Designing a minibinder against 5-formyltetrahydrofolate cyclo-ligase

How can a small helical protein grip a surface that mixes oily side chains with charged and hydrogen-bonding groups? Covering the oily parts is generally favorable, but polar groups that lose their water need new partners. That is the problem an 87-residue binder faces at this site on 5-formyltetrahydrofolate cyclo-ligase from Coriobacteriales. All structures and binding effects here are computed predictions, not experimental findings.

Target sequence: MASSYGTDADKSALRAGYLAARQQIPAPFKARMDRSIDETLLDFPLFAEAPLVLSYISYGNEVDTHGIIQGVLESGRRVGVPLVDSATREMAFYEIESLNQVSPGFKGILEPDPDECRLLSMDDFFGSVCLVPGLVFDAQGHRIGYGGGCYDRFLWHYPGDKIALARTMQISSNPLPVESFDVPVDFIVTEGSVWACR

Starting binder: MSEKERILKILDEIEDILFVIWQLYRFYRAEGPDDFDLDDFEAGKIHNYDNYILSDDPELRELDRRFDAVFNEPLRILEELRRRVRQ

Modelled complex:
């Protein structure tokens, strides 16, 4: 089915609804759900065996990635974290060896120092996985994020496997509105299951 | 098990019960009375959150908000008790 007329309005309503619902979850319950997601992810072979993990650094009410990043580093595997150019909205990933290599940037969001950290390239990405944030996902792997389009531009050429981290309440039973530039994820990891999206 | 460890375990069990109650409400709101199934709940199979998130019924939206707010004070008290036990 093609995207309906008025896709921007539909996405805006979905963002507002799912953002509000996420903000209302009591903090201890968010933490419990995120621990379960971590456990499910650690048992997922595609993630457990990837030599390089690209991950967002969670902010606010996002599914928490700090423990995930630390665990990957402690296992001796490589981690890349994003830096977004505010003018171009281009996203690039830089390798870190420790969470001490990130610091608050614009609006307090943690980011790597491009002068200290190695810029990752296409040659690095083969065999890697990328953890993808979002507000809501559907069974086909479509997602609605915060509206900047940064992940869609990056993922368009990304050759590795795309894994969304989502609380179960972030899964829409209805297909999400889709635009031609939207890049779906390959898997969704929730509190208790891994969904292959194809 | 020390007395501190026993008290902390009991506080964790109380929070587990609160979490289950909070999840059951959301599951029931999402699936509805005709599709509610405890086996699905125990398996974590919740397929219709759109019925909850995107509902335009103002009475149900207000009920959902009030239900979530019920947990604020008990969860705050549990954290305060944990802090006192750990000191």
């Amino acid at each position: 089915m093609a995207s309906s007329y008025g896709t921007d309005a539909d996405k805006s309503a979905l963002r507002a609804g799912y953002l509000a619902a996420r903000q209302q979850i009591p903090a201890p319950f968010k933490a419990r759900m995120d621990r379960s997601i971590d456990e499910t992810l650690l048992d997922f072979p595609l993630f457990a065996e990837a030599p390089l993990v690209l991950s967002y650094i969670s902010y606010g009410n996002e599914v928490d990635t700090h423990g995930i990043i630390q665990g990957v580093l402690e296992s001796g595997r490589r981690v890349g974290v994003p830096l977004v150019d505010s003018a171009t909205r281009e996203m690039a990933f830089y390798e870190i060896e420790s969470l001490n290599q990130v610091s608050p940037g614009f609006k307090g969001i943690l980011e790597p120092d491009p002068d200290e950290c190695r810029l990752l390239s296409m040659d690095d990405f083969f065999g890697s996985v990328c953890l993808v944030p979002g507000l809501v996902f559907d069974a086909q792997g479509h997602r609605i994020g915060y509206g900047g389009g940064c992940y869609d531009r990056f993922l368009w050429h990304y050759p590795g496997d795309k894994i969304a981290l989502a609380r179960t309440m972030q899964i829409s039973s209805n297909p999400l509105p889709v635009e031609s530039f939207d890049v779906p994820v390959d898997f969704i990891v929730t509190e208790g299951s891994v969904w292959a999206c194809r | 098990m020390s007395e501190k460890e026993r008290i902390l375990k009991i506080l964790d069990e109380i929070e587990d019960i609160l979490f289950v109650i909070w999840q059951l409400y959301r599951f029931y709101r999402a699936e509805g009375p005709d599709d509610f199934d405890l086996d699905d709940f125990e398996a974590g199979k919740i397929h219709n959150y759109d019925n909850y998130i995107l509902s335009d019924d103002p009475e149900l939206r207000e009920l959902d908000r009030r239900f979530d707010a019920v947990f604020n004070e008990p969860l705050r008290i549990l954290e305060e008790l944990r802090r006192r036990v750990r000191q």

Each mutant is made from, and compared with, the best design so far, initially the starting binder. Edited residues always belong to the binder.

1. Does predicted binding go down after Glu15→Lys/Ile46→Gln/Asp68→His? Yes, sharply. Lys15 loses the glutamate's slight contact with target Arg32, and their like charges may repel. Loop residue Gln46 settles against target Thr168 while binder Tyr49 leaves it, and position 68 still only grazes target Gln24. No single edit can be blamed, and none is kept.

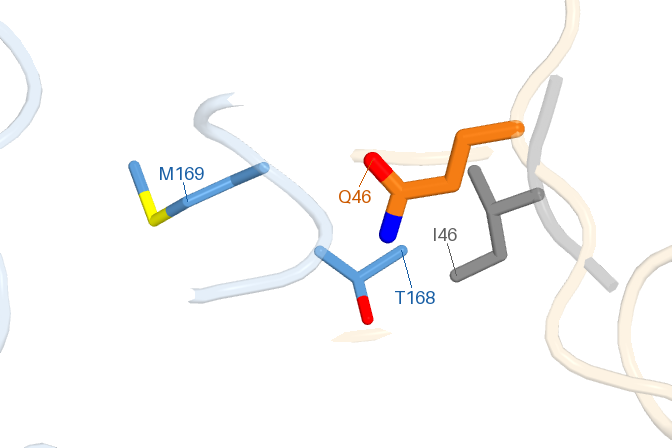
Ile46→Gln beside target Thr168 and Met169, with the old side chain gray, the new one orange and target residues blue. Dashes in these pictures mark polar contacts in a single prediction; some don't hold up in repeat predictions, and the text doesn't count them.

2. Would Trp22→Ala be expected to give a stronger or weaker binder? Much weaker. From helix 1, the tryptophan covers target Ile25, Pro26, Phe29, Met33 and Met169; with alanine, the binder cannot be placed reliably. A methyl group probably leaves too much of this hydrophobic patch bare, and Trp22 stays.

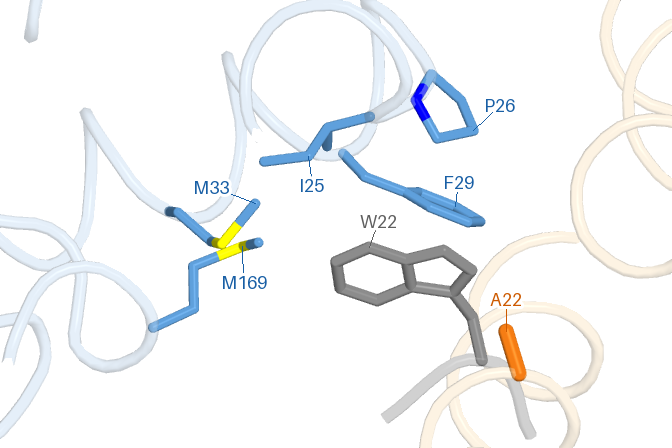
Trp22→Ala, laid onto the earlier design's pose, with target Ile25, Pro26, Phe29, Met33 and Met169.

3. Is it true that Asp68→Leu/Phe71→Ile strengthens predicted binding? Yes, it improves. In helix 4, Leu68 rests against target Gln24, which aspartate only brushes, while Ile71 preserves contact with target Phe29. Binder Asp50 also gains a hydrogen bond to target Tyr5. An uncharged side chain at 68 may be easier to bury, though the edits are not tested apart. Both are carried forward.

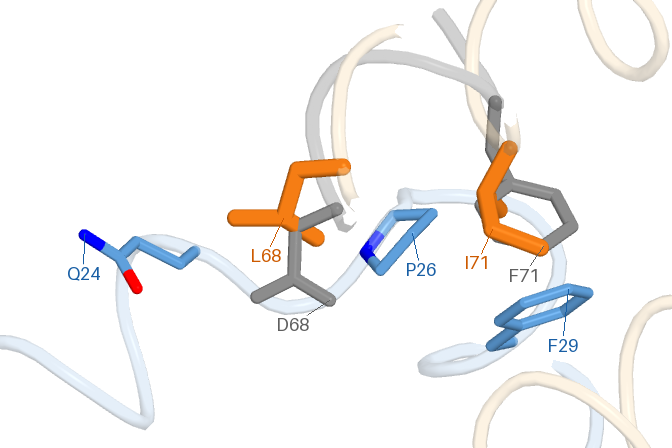
Asp68→Leu/Phe71→Ile with target Gln24, Pro26 and Phe29.

4. How does Leu18→Phe/Phe19→Leu/His47→Ser alter the modelled interaction? It weakens it. Phe18 gains fuller contact with target Phe29, but Leu19 falls short of target Met33, and Ser47 loses a backbone hydrogen bond to target Ser173. These losses may outweigh the gain, and the edits are dropped.

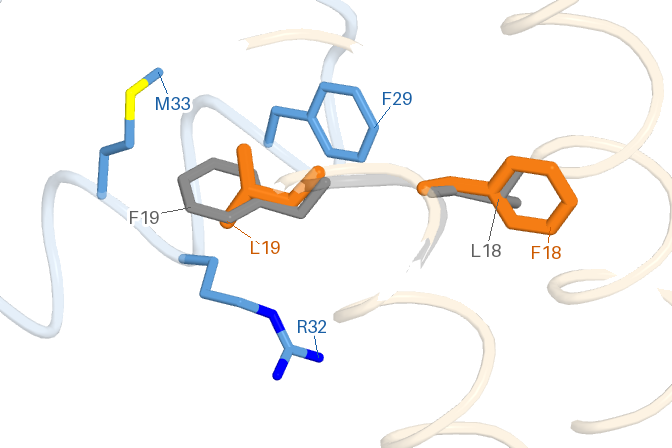
Leu18→Phe/Phe19→Leu with target Phe29, Arg32 and Met33.

5. Relative to the best design so far, is Asp12→Asn/Leu75→Ala predicted to bind more tightly or more loosely? More loosely. Leu75 in helix 4 spans target Pro26, Pro28 and Phe29, whereas alanine reaches only Pro28. Asn12 gives up a negative charge and a faint contact with target Arg32. Either loss could matter, and neither edit is kept.

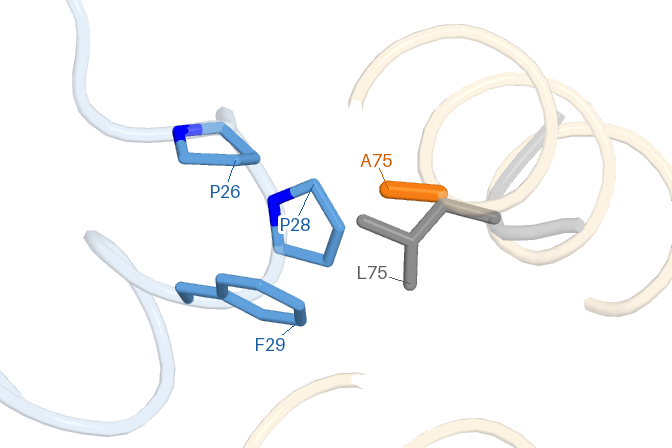
Leu75→Ala with target Pro26, Pro28 and Phe29.

6. After Arg26→Leu, does computed binding fall? No, it rises. Both side chains reach target Met169 from helix 1, but leucine probably suits that nonpolar neighbor better because it brings no charge to bury. Binder Asn48 also gains a hydrogen bond to target Ser173, and binder Tyr49 meets target Thr168. This mutant becomes the best design so far.

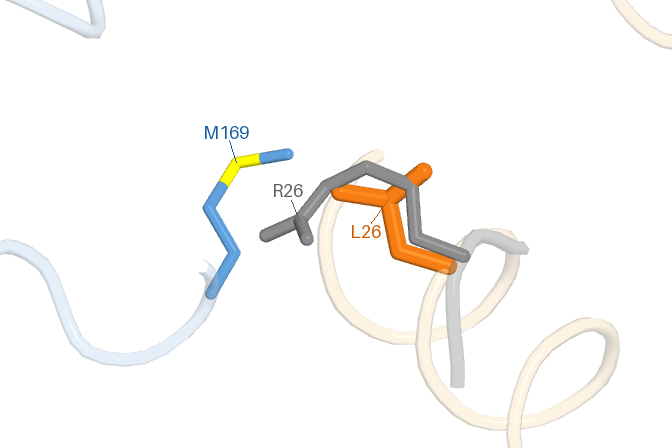
Arg26→Leu with target Met169.

7. With Asp16→Ser/Phe19→Val, would you expect a stronger or weaker binder? The prediction is far weaker. Ser16 cannot maintain the aspartate's salt bridge to target Arg32, and Val19 loses target Met33. Helix 1 thus gives up both charge pairing and hydrophobic coverage, which plausibly explains the drop. Both edits are discarded.

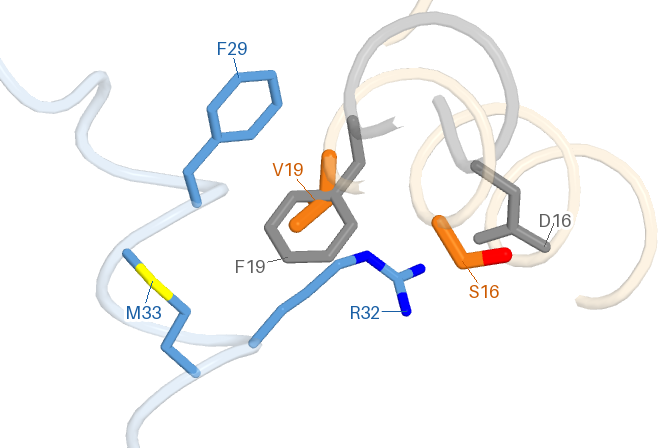
Asp16→Ser/Phe19→Val with target Phe29, Arg32 and Met33.

8. Is it true or false that Asp16→Ser/Leu26→Lys/Ile53→Glu improves modelled binding? False; it gets much weaker. Ser16 offers target Arg32 a hydrogen bond in place of a salt bridge, although binder Glu15 now pairs with that arginine. Lys26 returns a charge beside target Met169. In helix 3, Glu53 keeps target Tyr18 but loses Gly17 and Ala21. Charges against nonpolar surfaces are a likely cost, and nothing is retained.

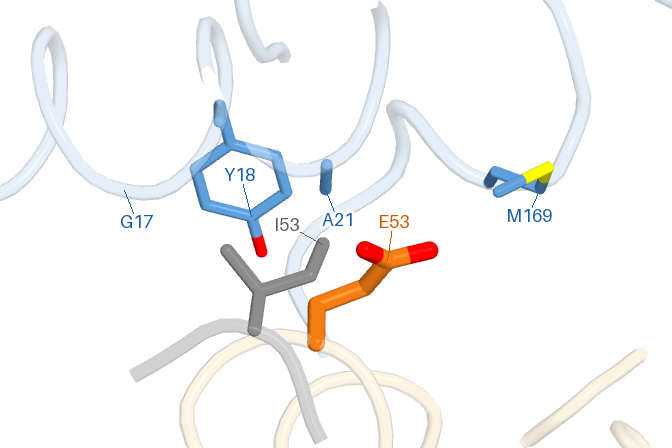
Ile53→Glu with target Gly17, Tyr18, Ala21 and Met169.

9. What does His47→Phe/Ile53→Leu/Leu54→Arg do to predicted affinity? It lowers it. Leu53 misses target Ala21, suggesting that branching matters as well as hydrophobicity. Arg54 abandons target Leu14 and only skims Tyr5, while Phe47 stays marginal beside target Ile171. Their separate effects are unknown, and all are set aside.

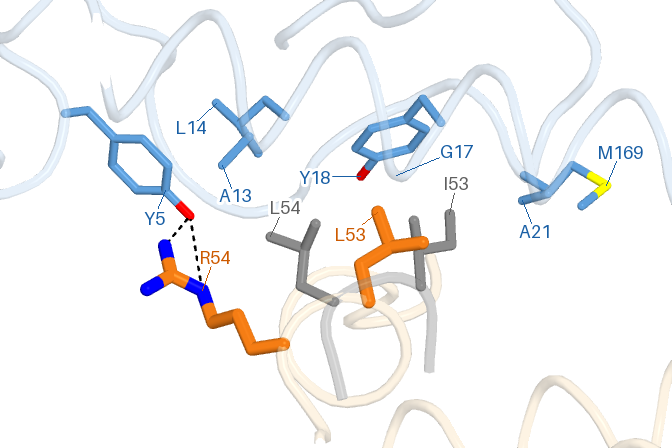
Ile53→Leu/Leu54→Arg with target Tyr5, Leu14, Gly17, Tyr18 and Ala21 among the residues drawn.

10. Is Phe19→Tyr a tighter or looser binder than the best design so far? Neither; predicted affinity is about the same. Tyrosine keeps the aromatic ring against target Phe29, Arg32 and Met33, and its hydroxyl brings no evident benefit. Phe19 stays.

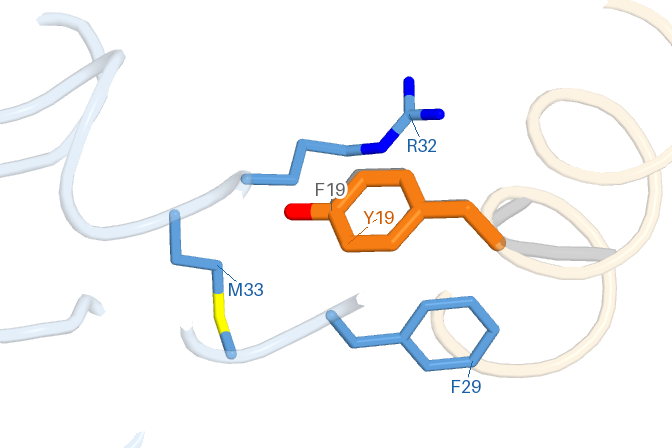
Phe19→Tyr with target Phe29, Arg32 and Met33.

11. Does modelled binding decline after Trp22→Phe? Yes, it does. Phenylalanine still covers target Ile25, Pro26, Phe29 and Met33, but no longer reaches Met169. The larger indole ring seems necessary to span the whole patch, and tryptophan is retained.

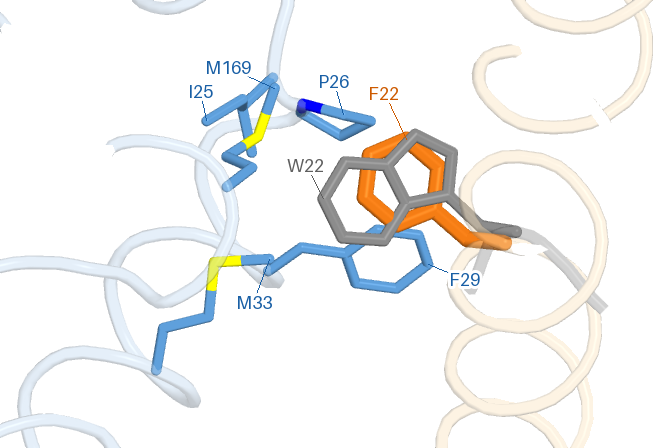
Trp22→Phe with target Ile25, Pro26, Phe29, Met33 and Met169.

12. If Asp37→Ser/His47→Pro/Leu54→Phe is made, is predicted binding stronger or weaker? Stronger. Phe54 keeps the leucine's contact with target Leu14 and extends across Gly17 and Tyr18. Pro47 makes a backbone hydrogen bond to target Ser173, perhaps helped by a stiffer loop, while position 37 has no lasting target contact either way. Nearby, binder Asn48 shifts its hydrogen bond from target Ser173 to Asn174, and binder Asp50 loses its bond to target Ser172. Credit cannot be divided, and all three edits go forward.

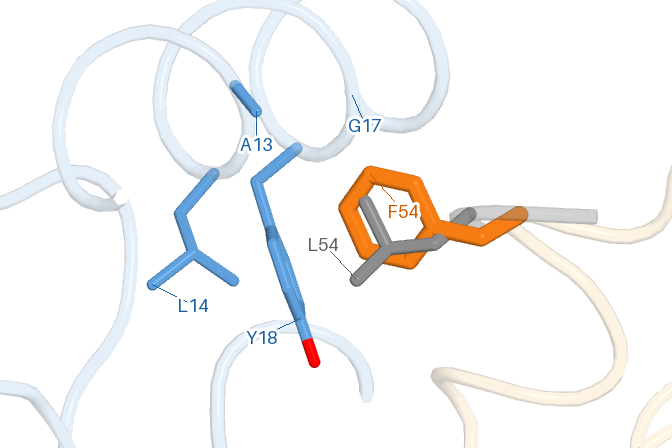
Leu54→Phe with target Ala13, Leu14, Gly17 and Tyr18.

13. Is it true that Phe19→Tyr/Ile46→Val raises computed affinity? No, it is essentially unchanged. Tyr19 again matches the phenylalanine's contacts. Val46 holds target Thr168 and Trp195 but loses Ile171, apparently at little net cost. The best design so far stands.

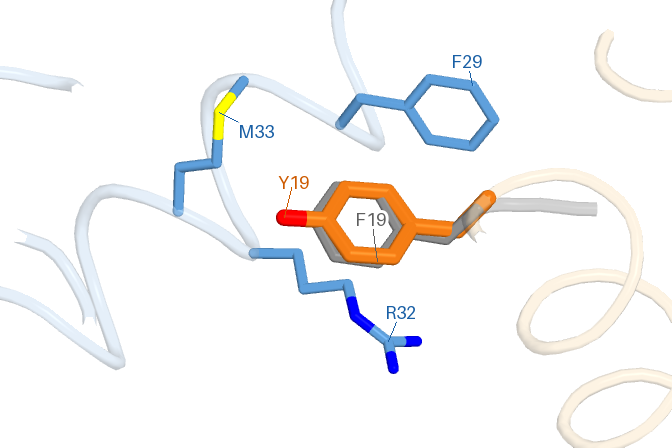
Phe19→Tyr beside target Phe29, Arg32 and Met33.

14. How does Phe19→Val/Leu68→Phe affect the predicted interaction? It diminishes it. Val19 loses target Met33, Phe68 only grazes target Gln24, and binder Pro47 loses its hydrogen bond. A new salt bridge from binder Asp12 to target Arg32 apparently cannot compensate. Neither edit is kept.

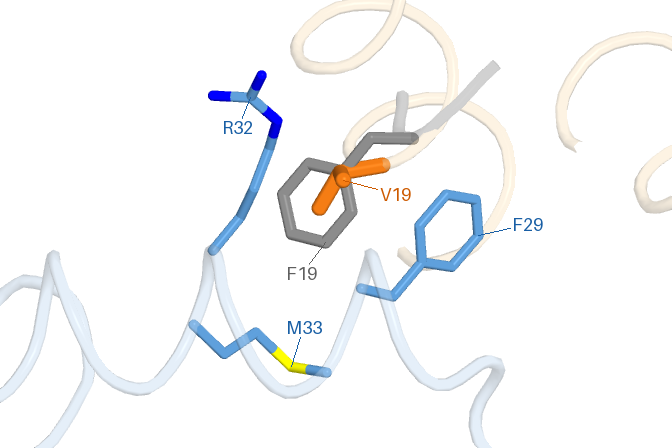
Phe19→Val with target Phe29, Arg32 and Met33.

15. Against the best design so far, does Asp35→Gly bind more tightly or more loosely? Neither; modelled affinity stays about level. This loop position makes no persistent target contact with either residue, which probably explains its tolerance. Binder Phe54 picks up target Ala13 without clear benefit, and Asp35 remains.

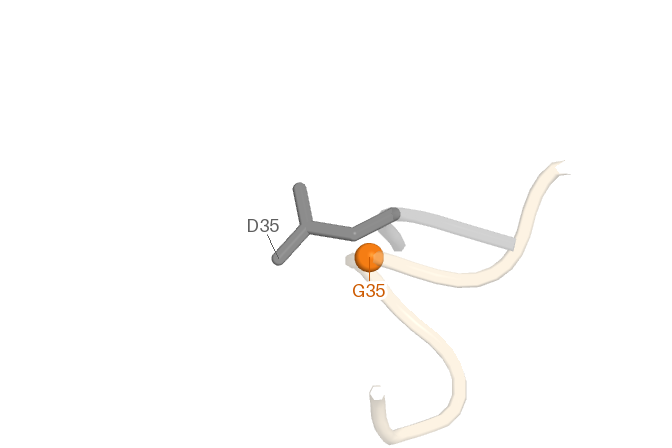
Asp35→Gly, with no target residue close enough to be drawn.

16. Does predicted binding go down with Phe19→Val alone? Yes, it falls. Valine keeps target Phe29 but loses Arg32 and Met33, and binder Trp22 slips off target Pro26. This isolated edit suggests that the aromatic ring's reach matters. The steeper fall in mutant 7 hints that Asp16 contributes too, although that mutant has a different parent. Phe19 stays.

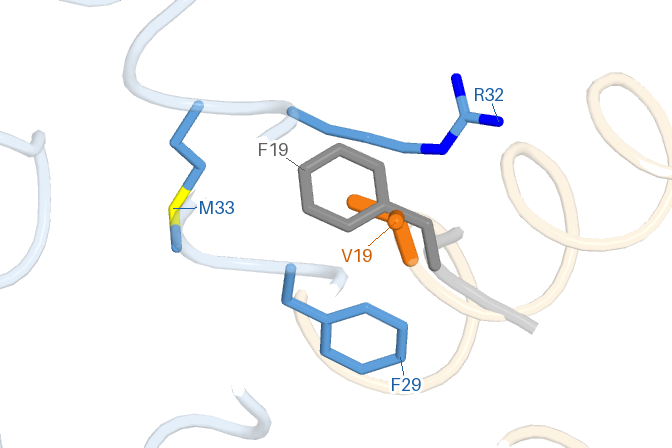
Phe19→Val beside target Phe29, Arg32 and Met33.

The best design overall is mutant 12, which differs from the start by Arg26→Leu/Asp37→Ser/His47→Pro/Leu54→Phe/Asp68→Leu/Phe71→Ile. It is predicted to bind far better than the start, with a confidently modelled interface.

Final sequence: MSEKERILKILDEIEDILFVIWQLYLFYRAEGPDDFSLDDFEAGKIPNYDNYIFSDDPELRELDRRFLAVINEPLRILEELRRRVRQ

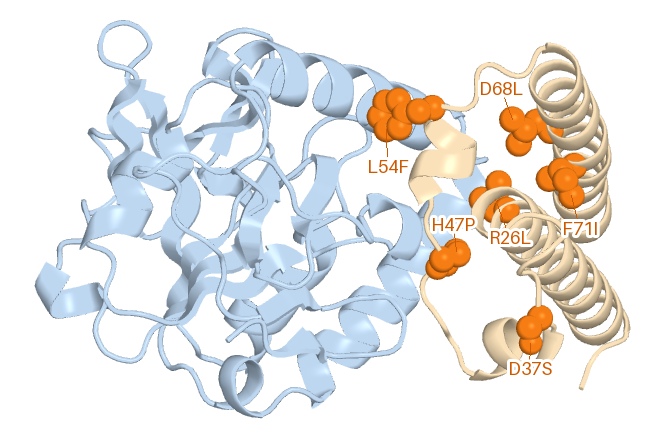
The whole final complex, with the target pale blue, the binder pale orange and side chains that differ from the start as orange spheres.

What does this target want from a binder? On helix 1, the predictions favor broad hydrophobic coverage: tryptophan at 22, phenylalanine or tyrosine at 19 to reach target Met33, and leucine at 26 beside target Met169. Single edits support each of these choices.

Combined edits, less decisively, favor Asp16 paired with target Arg32, Ile53 and Phe54 along the target helix bearing Tyr18, and aliphatic Leu68, Ile71 and Leu75 facing target Gln24 through Phe29. In the final model, binder Pro47, Asn48 and Asp50 supply hydrogen bonds to the target's polar Ser173, Asn174 and Tyr18. The predictions argue against shrinking binder positions 19, 22 or 75, removing the acid at 16, or putting charges at 26, 53 or 54, where the binder meets largely nonpolar surface.